# Fitting a nanobody to a Chloroflexota response regulatory domain

A lysine on a target helix offered the binder two kinds of chemistry: a charged tip for polar partners and a hydrocarbon stem for nonpolar ones. It belonged to a response regulatory domain-containing protein from Chloroflexota, at a site where helices met beta strands.

Target sequence: MENYPRNAVLIYCKYDDTLGEAQSVLEKTGYIVSVACTFDGAMDLIRSTDFHYVLIDESVESVDQKYLVSESRRCNPDAAVILFNAVESILTRFRHARS

Starting nanobody: QVQLVESGGGLVQAGGSLRLSCAASGNSFRIKDMGWYRQTPGSQRELVATIGGVGSPNAGNTNYVDSVKGRFTISGDNAKNTVYLQMSSLKPEDTAVYYCNLLVVDEGTYTLNDYWGQGTQVTVSS

All structures and outcomes here were computed, so they are plausible predictions rather than measurements. Numbering is sequential along each chain and follows no antibody scheme.

At the start, that lysine, Lys66, met Asn101 and Leu103 of the nanobody's third binding loop, CDR3. Further along the loop, Tyr110 and Leu112 paired backbone to backbone with target Leu83 and Val81, respectively. In CDR1, Lys32 rested on target Leu83 and Asp33 on target Ser62.

## Round 1: Position 103

Changing leucine 103 to isoleucine in CDR3 likely disfavored complex formation relative to the starting design. The leucine had lain against target Lys66, whereas the variant could not be placed reliably. Branching closer to the backbone may have spoiled the fit, and leucine stayed.

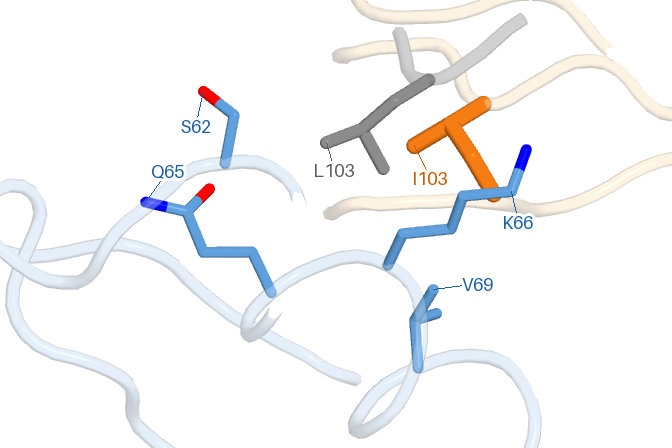
Leucine 103 (gray) to isoleucine (orange), with target Ser62, Gln65, Lys66 and Val69 in blue. Throughout, dashed lines are the polar contacts of just the one model drawn; the text goes by what most predictions agree on, which may be fewer bonds.

## Round 2: Position 111

In predicted binding, threonine 111 to valine in CDR3 was an improvement, and it was carried forward. Both residues only grazed target Arg73, Val81 and Ile82, and binder Asp114 lost its contact with target Val69. The contacts did not explain the gain, though valine's preference for extended backbones might have suited this strand-pairing segment.

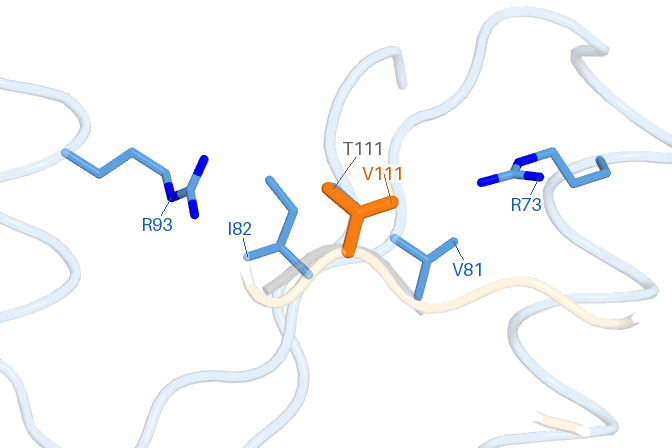
Threonine 111 to valine, with target Arg73, Val81, Ile82 and Arg93.

## Round 3: Positions 56 and 112

Serine 56 to valine in CDR2, with leucine 112 to asparagine in CDR3, greatly weakened predicted affinity and was discarded. Ser56 had made no lasting contact, while Leu112 had nestled among target Gln65, Val69, Val81 and Leu83. No dependable complex emerged. A polar amide on that largely nonpolar patch was the likelier cause, but neither substitution was tested alone.

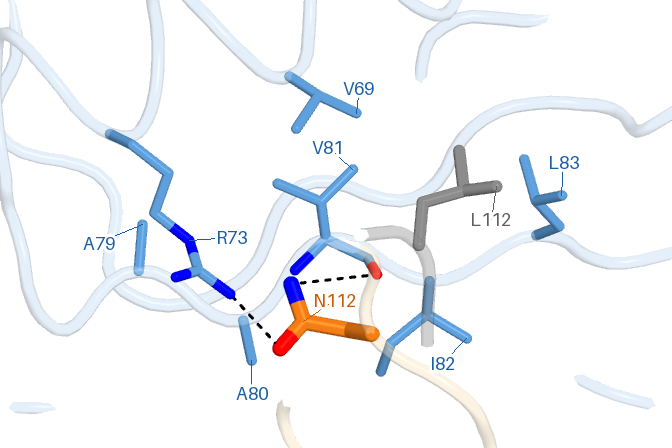
Leucine 112 to asparagine, with target residues including Val69, Arg73, Val81 and Leu83.

## Round 4: Positions 103 and 111

Leucine 103 to tyrosine, with valine 111 to phenylalanine, likely disfavored complex formation strongly, and neither was kept. Leu103 had leaned on target Gln65 and Lys66, and Val111 had skimmed the target strand. The aromatic rings may have been too bulky, although the variant's placement was too uncertain to show a clash.

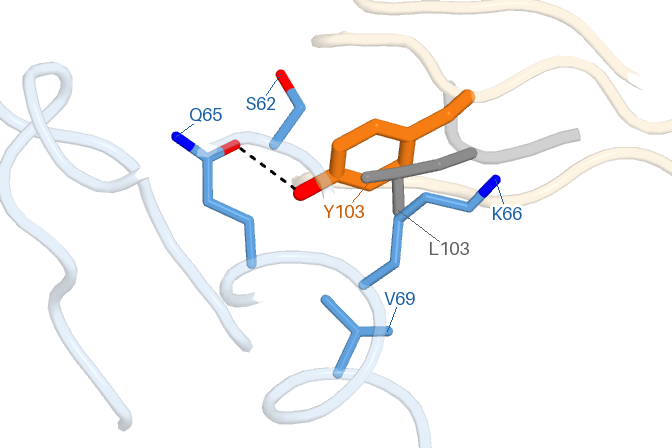
Leucine 103 to tyrosine, with target Ser62, Gln65, Lys66 and Val69.

## Round 5: Positions 103 and 110

For modelled binding, leucine 103 to arginine with tyrosine 110 to tryptophan was a large step backward from the best design so far. The pair gave no trustworthy arrangement and was dropped. Arginine might have been repelled by target Lys66, or tryptophan might have disturbed the backbone pairing with target Leu83.

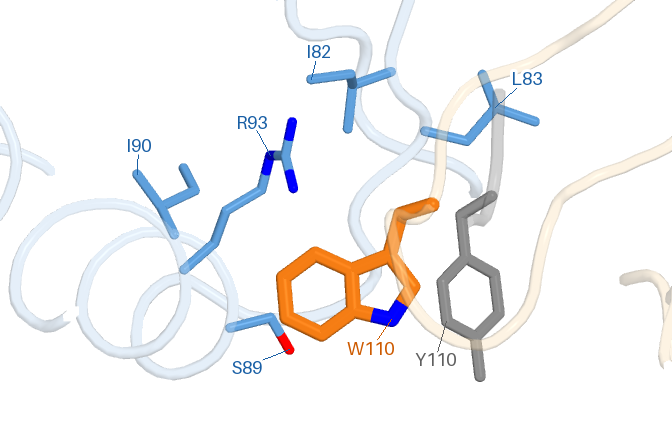
Tyrosine 110 to tryptophan, with target Ile82, Leu83, Ser89, Ile90 and Arg93.

## Round 6: Position 58

Asparagine 58 to arginine in CDR2 left predicted affinity about as it was. The asparagine had brushed target Ser62, and the arginine found no steady partner. Binder Asp114 regained its contact with target Val69 to no evident benefit, and the substitution was not adopted.

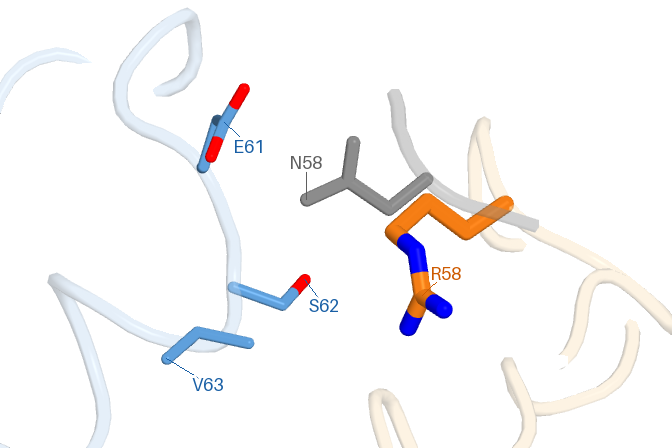
Asparagine 58 to arginine, with target Glu61, Ser62 and Val63.

## Round 7: Position 103

Leucine 103 to lysine likely disfavored complex formation, so leucine was retained. Its packing against target Gln65 and Lys66 gave way to an uncertain complex. Charge repulsion may have contributed, but neutral isoleucine had also lost ground, suggesting that leucine's shape mattered too.

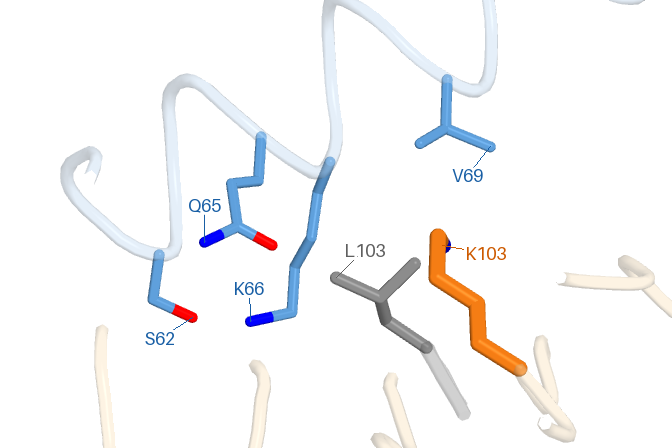
Leucine 103 to lysine, with target Ser62, Gln65, Lys66 and Val69.

## Round 8: Position 113

In computed binding, asparagine 113 to glutamate in CDR3 was neither a gain nor a loss, and it was set aside. A hydrogen bond to target Arg73 became a salt bridge, while binder Leu112 lost its packing against target Val81. That loss, or the cost of stripping water from charged groups, may have offset the new attraction.

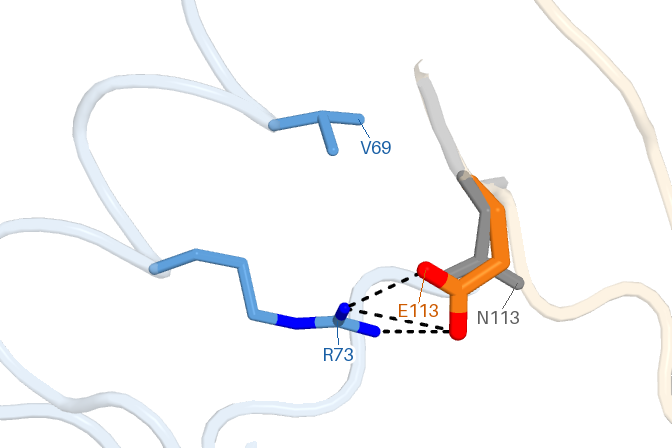
Asparagine 113 to glutamate, with target Val69 and Arg73.

## Round 9: Positions 58 and 113

Asparagine 58 to histidine, with asparagine 113 to serine, left expected affinity essentially unchanged, and neither was kept. His58 had no stable contact, and Ser113 gave up the hydrogen bond to target Arg73. Elsewhere, binder Asp33 gained a salt bridge with target Lys66, while binder Asp114 lost a hydrogen bond to target Ser70. These shifts may have cancelled out.

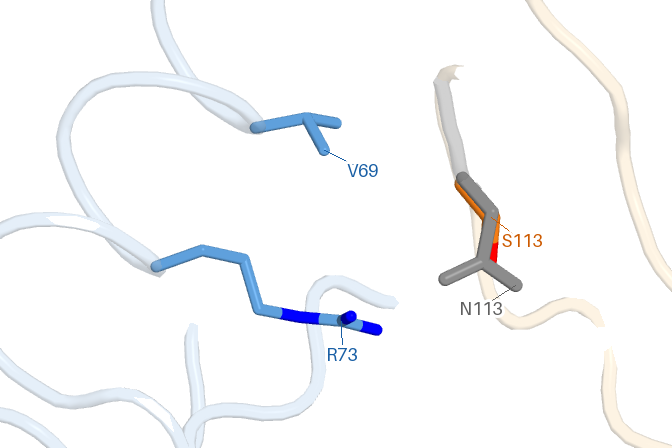
Asparagine 113 to serine, with target Val69 and Arg73.

## Round 10: Positions 58 and 113

Asparagine 58 to proline, with asparagine 113 to threonine, likely left complex formation unaffected. Pro58 did not engage the target consistently, and Thr113 only brushed target Val69, without bonding to target Arg73. That hydrogen bond again appeared dispensable. The best design so far still carried only the valine 111 substitution.

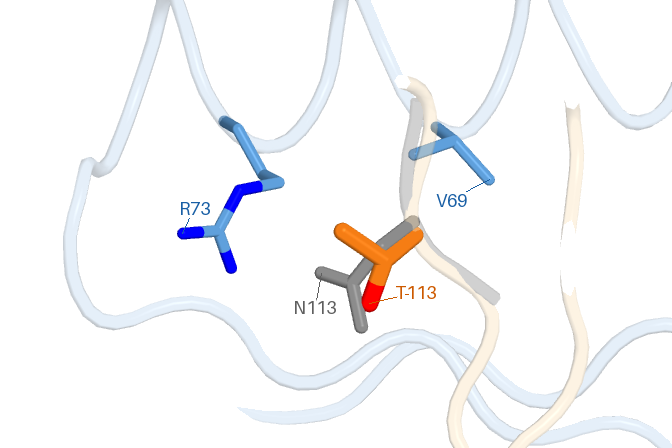
Asparagine 113 to threonine, with target Val69 and Arg73.

## Round 11: Positions 32 and 33

In predicted binding, lysine 32 to arginine with aspartate 33 to asparagine improved on the best design so far, and both CDR1 substitutions were carried forward. Lys32 had been only lightly touching target Ser62, Gln65 and Leu83. Arg32 lay against Leu83 and hydrogen-bonded to Gln65 and the backbone of target Glu58, as suits a broad guanidinium group that can donate in several directions. Asn33 kept the aspartate's packing against Ser62 and added a hydrogen bond to it.

Nearby, binder Asn58 bonded to the target Ser62 backbone and binder Leu103 reached target Val69. Binder Asn101 lost its hydrogen bond to target Lys66, and binder Leu112 its contact with target Gln65. The reorganized polar network plausibly explained the gain, but neither substitution could be credited separately.

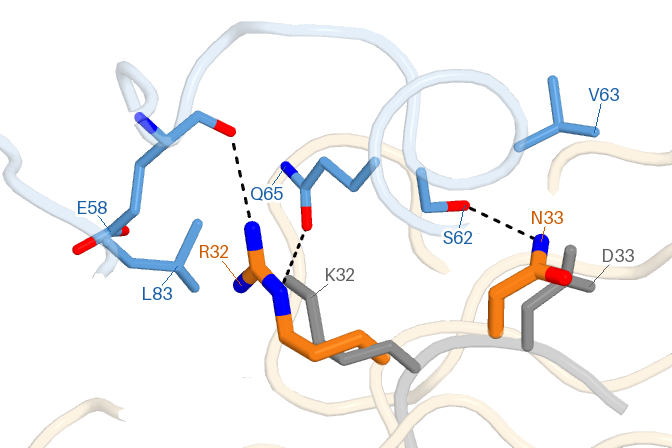
Lysine 32 to arginine and aspartate 33 to asparagine, with target Glu58, Ser62, Val63, Gln65 and Leu83.

## Round 12: Position 33

Asparagine 33 to threonine weakened predicted affinity and was rejected. The hydrogen bond and close packing with target Ser62 dwindled to a glancing touch. Threonine can also form hydrogen bonds, but its shorter, branched side chain probably could not present its hydroxyl in the needed place.

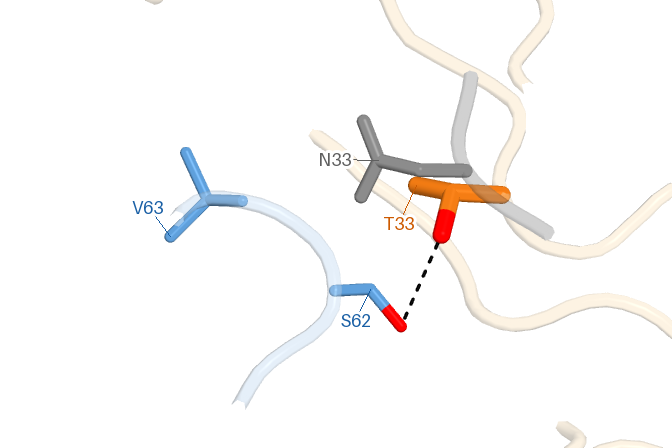
Asparagine 33 to threonine, with target Ser62 and Val63.

## Round 13: Position 33

Asparagine 33 to lysine likely disfavored complex formation, and asparagine stayed. Lysine lay along target Ser62 and Val63 but lacked the hydrogen bond to Ser62. Binder Asn101 traded packing for a hydrogen bond with target Lys66, and binder Leu112 regained target Gln65. As with threonine, the result suggested that a well-placed amide was hard to replace here.

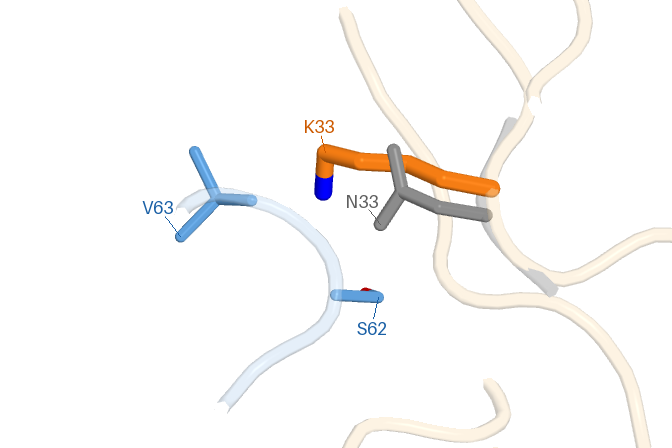
Asparagine 33 to lysine, with target Ser62 and Val63.

## Round 14: Positions 50 and 110

For modelled binding, threonine 50 to glutamine in CDR2 with tyrosine 110 to isoleucine was a major setback, and both were dropped. Gln50 pressed against target Val63, which threonine had scarcely reached. Ile110 preserved the backbone bond to target Leu83 but rested on target Ile82 instead of Arg93. Losing an aromatic ring against that arginine may have been costly, though the glutamine could also have been responsible.

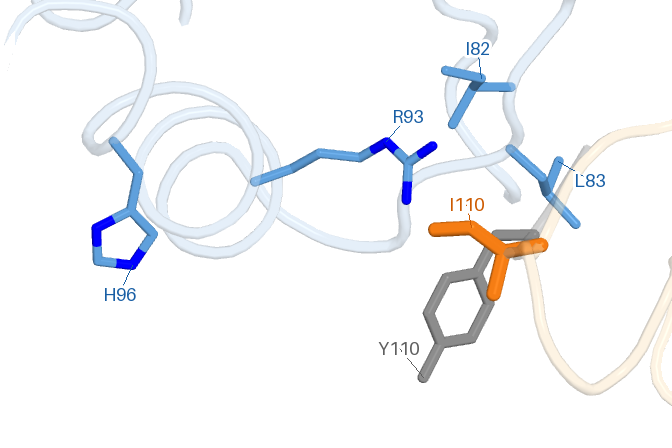
Tyrosine 110 to isoleucine, with target Ile82, Leu83, Arg93 and His96.

## Round 15: Position 54

Valine 54 to aspartate in CDR2 improved predicted affinity and was carried forward. Neither residue held a steady contact with the target, and binder Asn58 lost its hydrogen bond to the target Ser62 backbone. The contacts therefore did not explain the gain; an effect on the loop's conformation was one possibility.

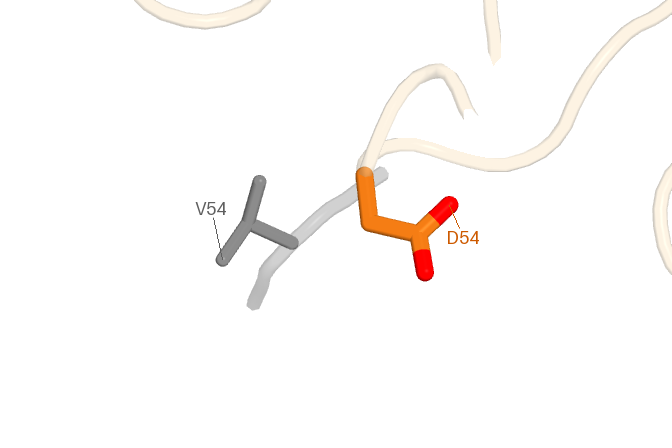
Valine 54 to aspartate, with no target residue near enough to be drawn.

## Round 16: Positions 103 and 110

Leucine 103 to threonine, with tyrosine 110 to proline, likely disfavored complex formation by a wide margin, and the pair was discarded. Leucine had spanned target Gln65, Lys66 and Val69, whereas threonine reached only Lys66. Pro110 kept the backbone bond to target Leu83 and the contact with target Arg93, and also met target Ile82, His96 and Ala97.

Binder Asn33 and Thr50 gained contacts too, while binder Val105 lost target Leu83. The new contacts evidently did not compensate, perhaps for poorer coverage of the helix or a more constrained loop, but the two substitutions' effects could not be separated.

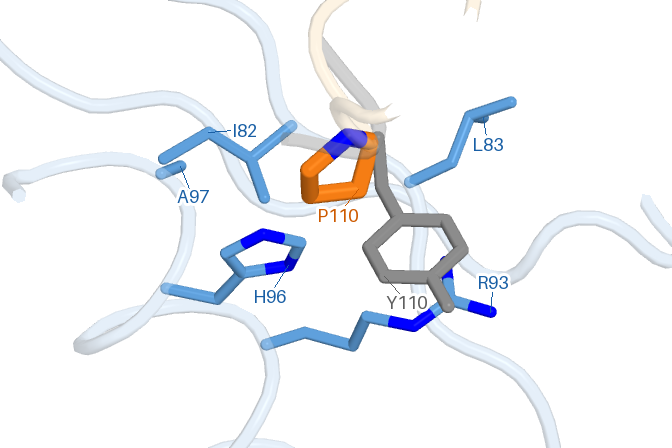
Tyrosine 110 to proline, with target Ile82, Leu83, Arg93, His96 and Ala97.

## What the predictions favor

The best design overall came from round 15, combining lysine 32 to arginine, aspartate 33 to asparagine, valine 54 to aspartate and threonine 111 to valine. Its predicted binding was far better than that of the starting design, with moderate confidence in the modelled interface.

Final nanobody: QVQLVESGGGLVQAGGSLRLSCAASGNSFRIRNMGWYRQTPGSQRELVATIGGDGSPNAGNTNYVDSVKGRFTISGDNAKNTVYLQMSSLKPEDTAVYYCNLLVVDEGTYVLNDYWGQGTQVTVSS

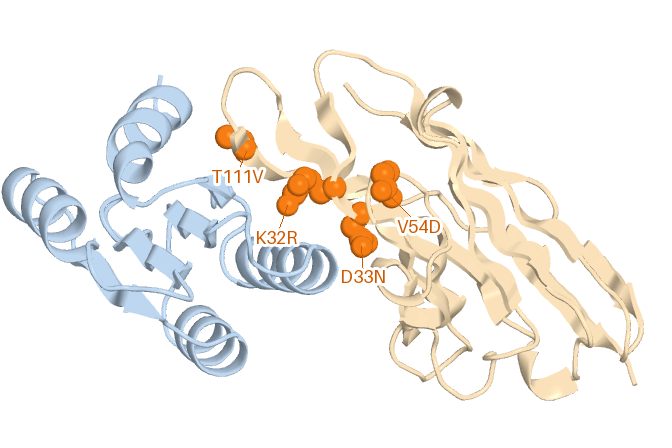
The whole final complex, with the target pale blue, the binder pale orange and side chains that differ from the start as orange spheres.

The predictions favor a binder whose CDR3 pairs with the target strand at Val81 and Leu83 while covering the neighboring helix. That means leucine at binder position 103, valine at 111 and, on the evidence of paired substitutions only, tyrosine at 110 and a nonpolar leucine at 112. In the final model, target Lys66 also lay against binder framework residues Tyr37 and Trp116 and formed a salt bridge with binder Asp114, although none of these was varied.

In CDR1, the predictions favor arginine 32 together with asparagine 33, supplying hydrogen bonds to target Glu58, Ser62 and Gln65. Aspartate is preferred to valine at binder position 54 for no clear structural reason, while positions 58 and 113 appear tolerant. The binder changes to avoid are replacing Leu103, even with its isomer, and putting threonine or lysine at 33. More tentatively, the predictions also argue against making 112 polar or exchanging Tyr110.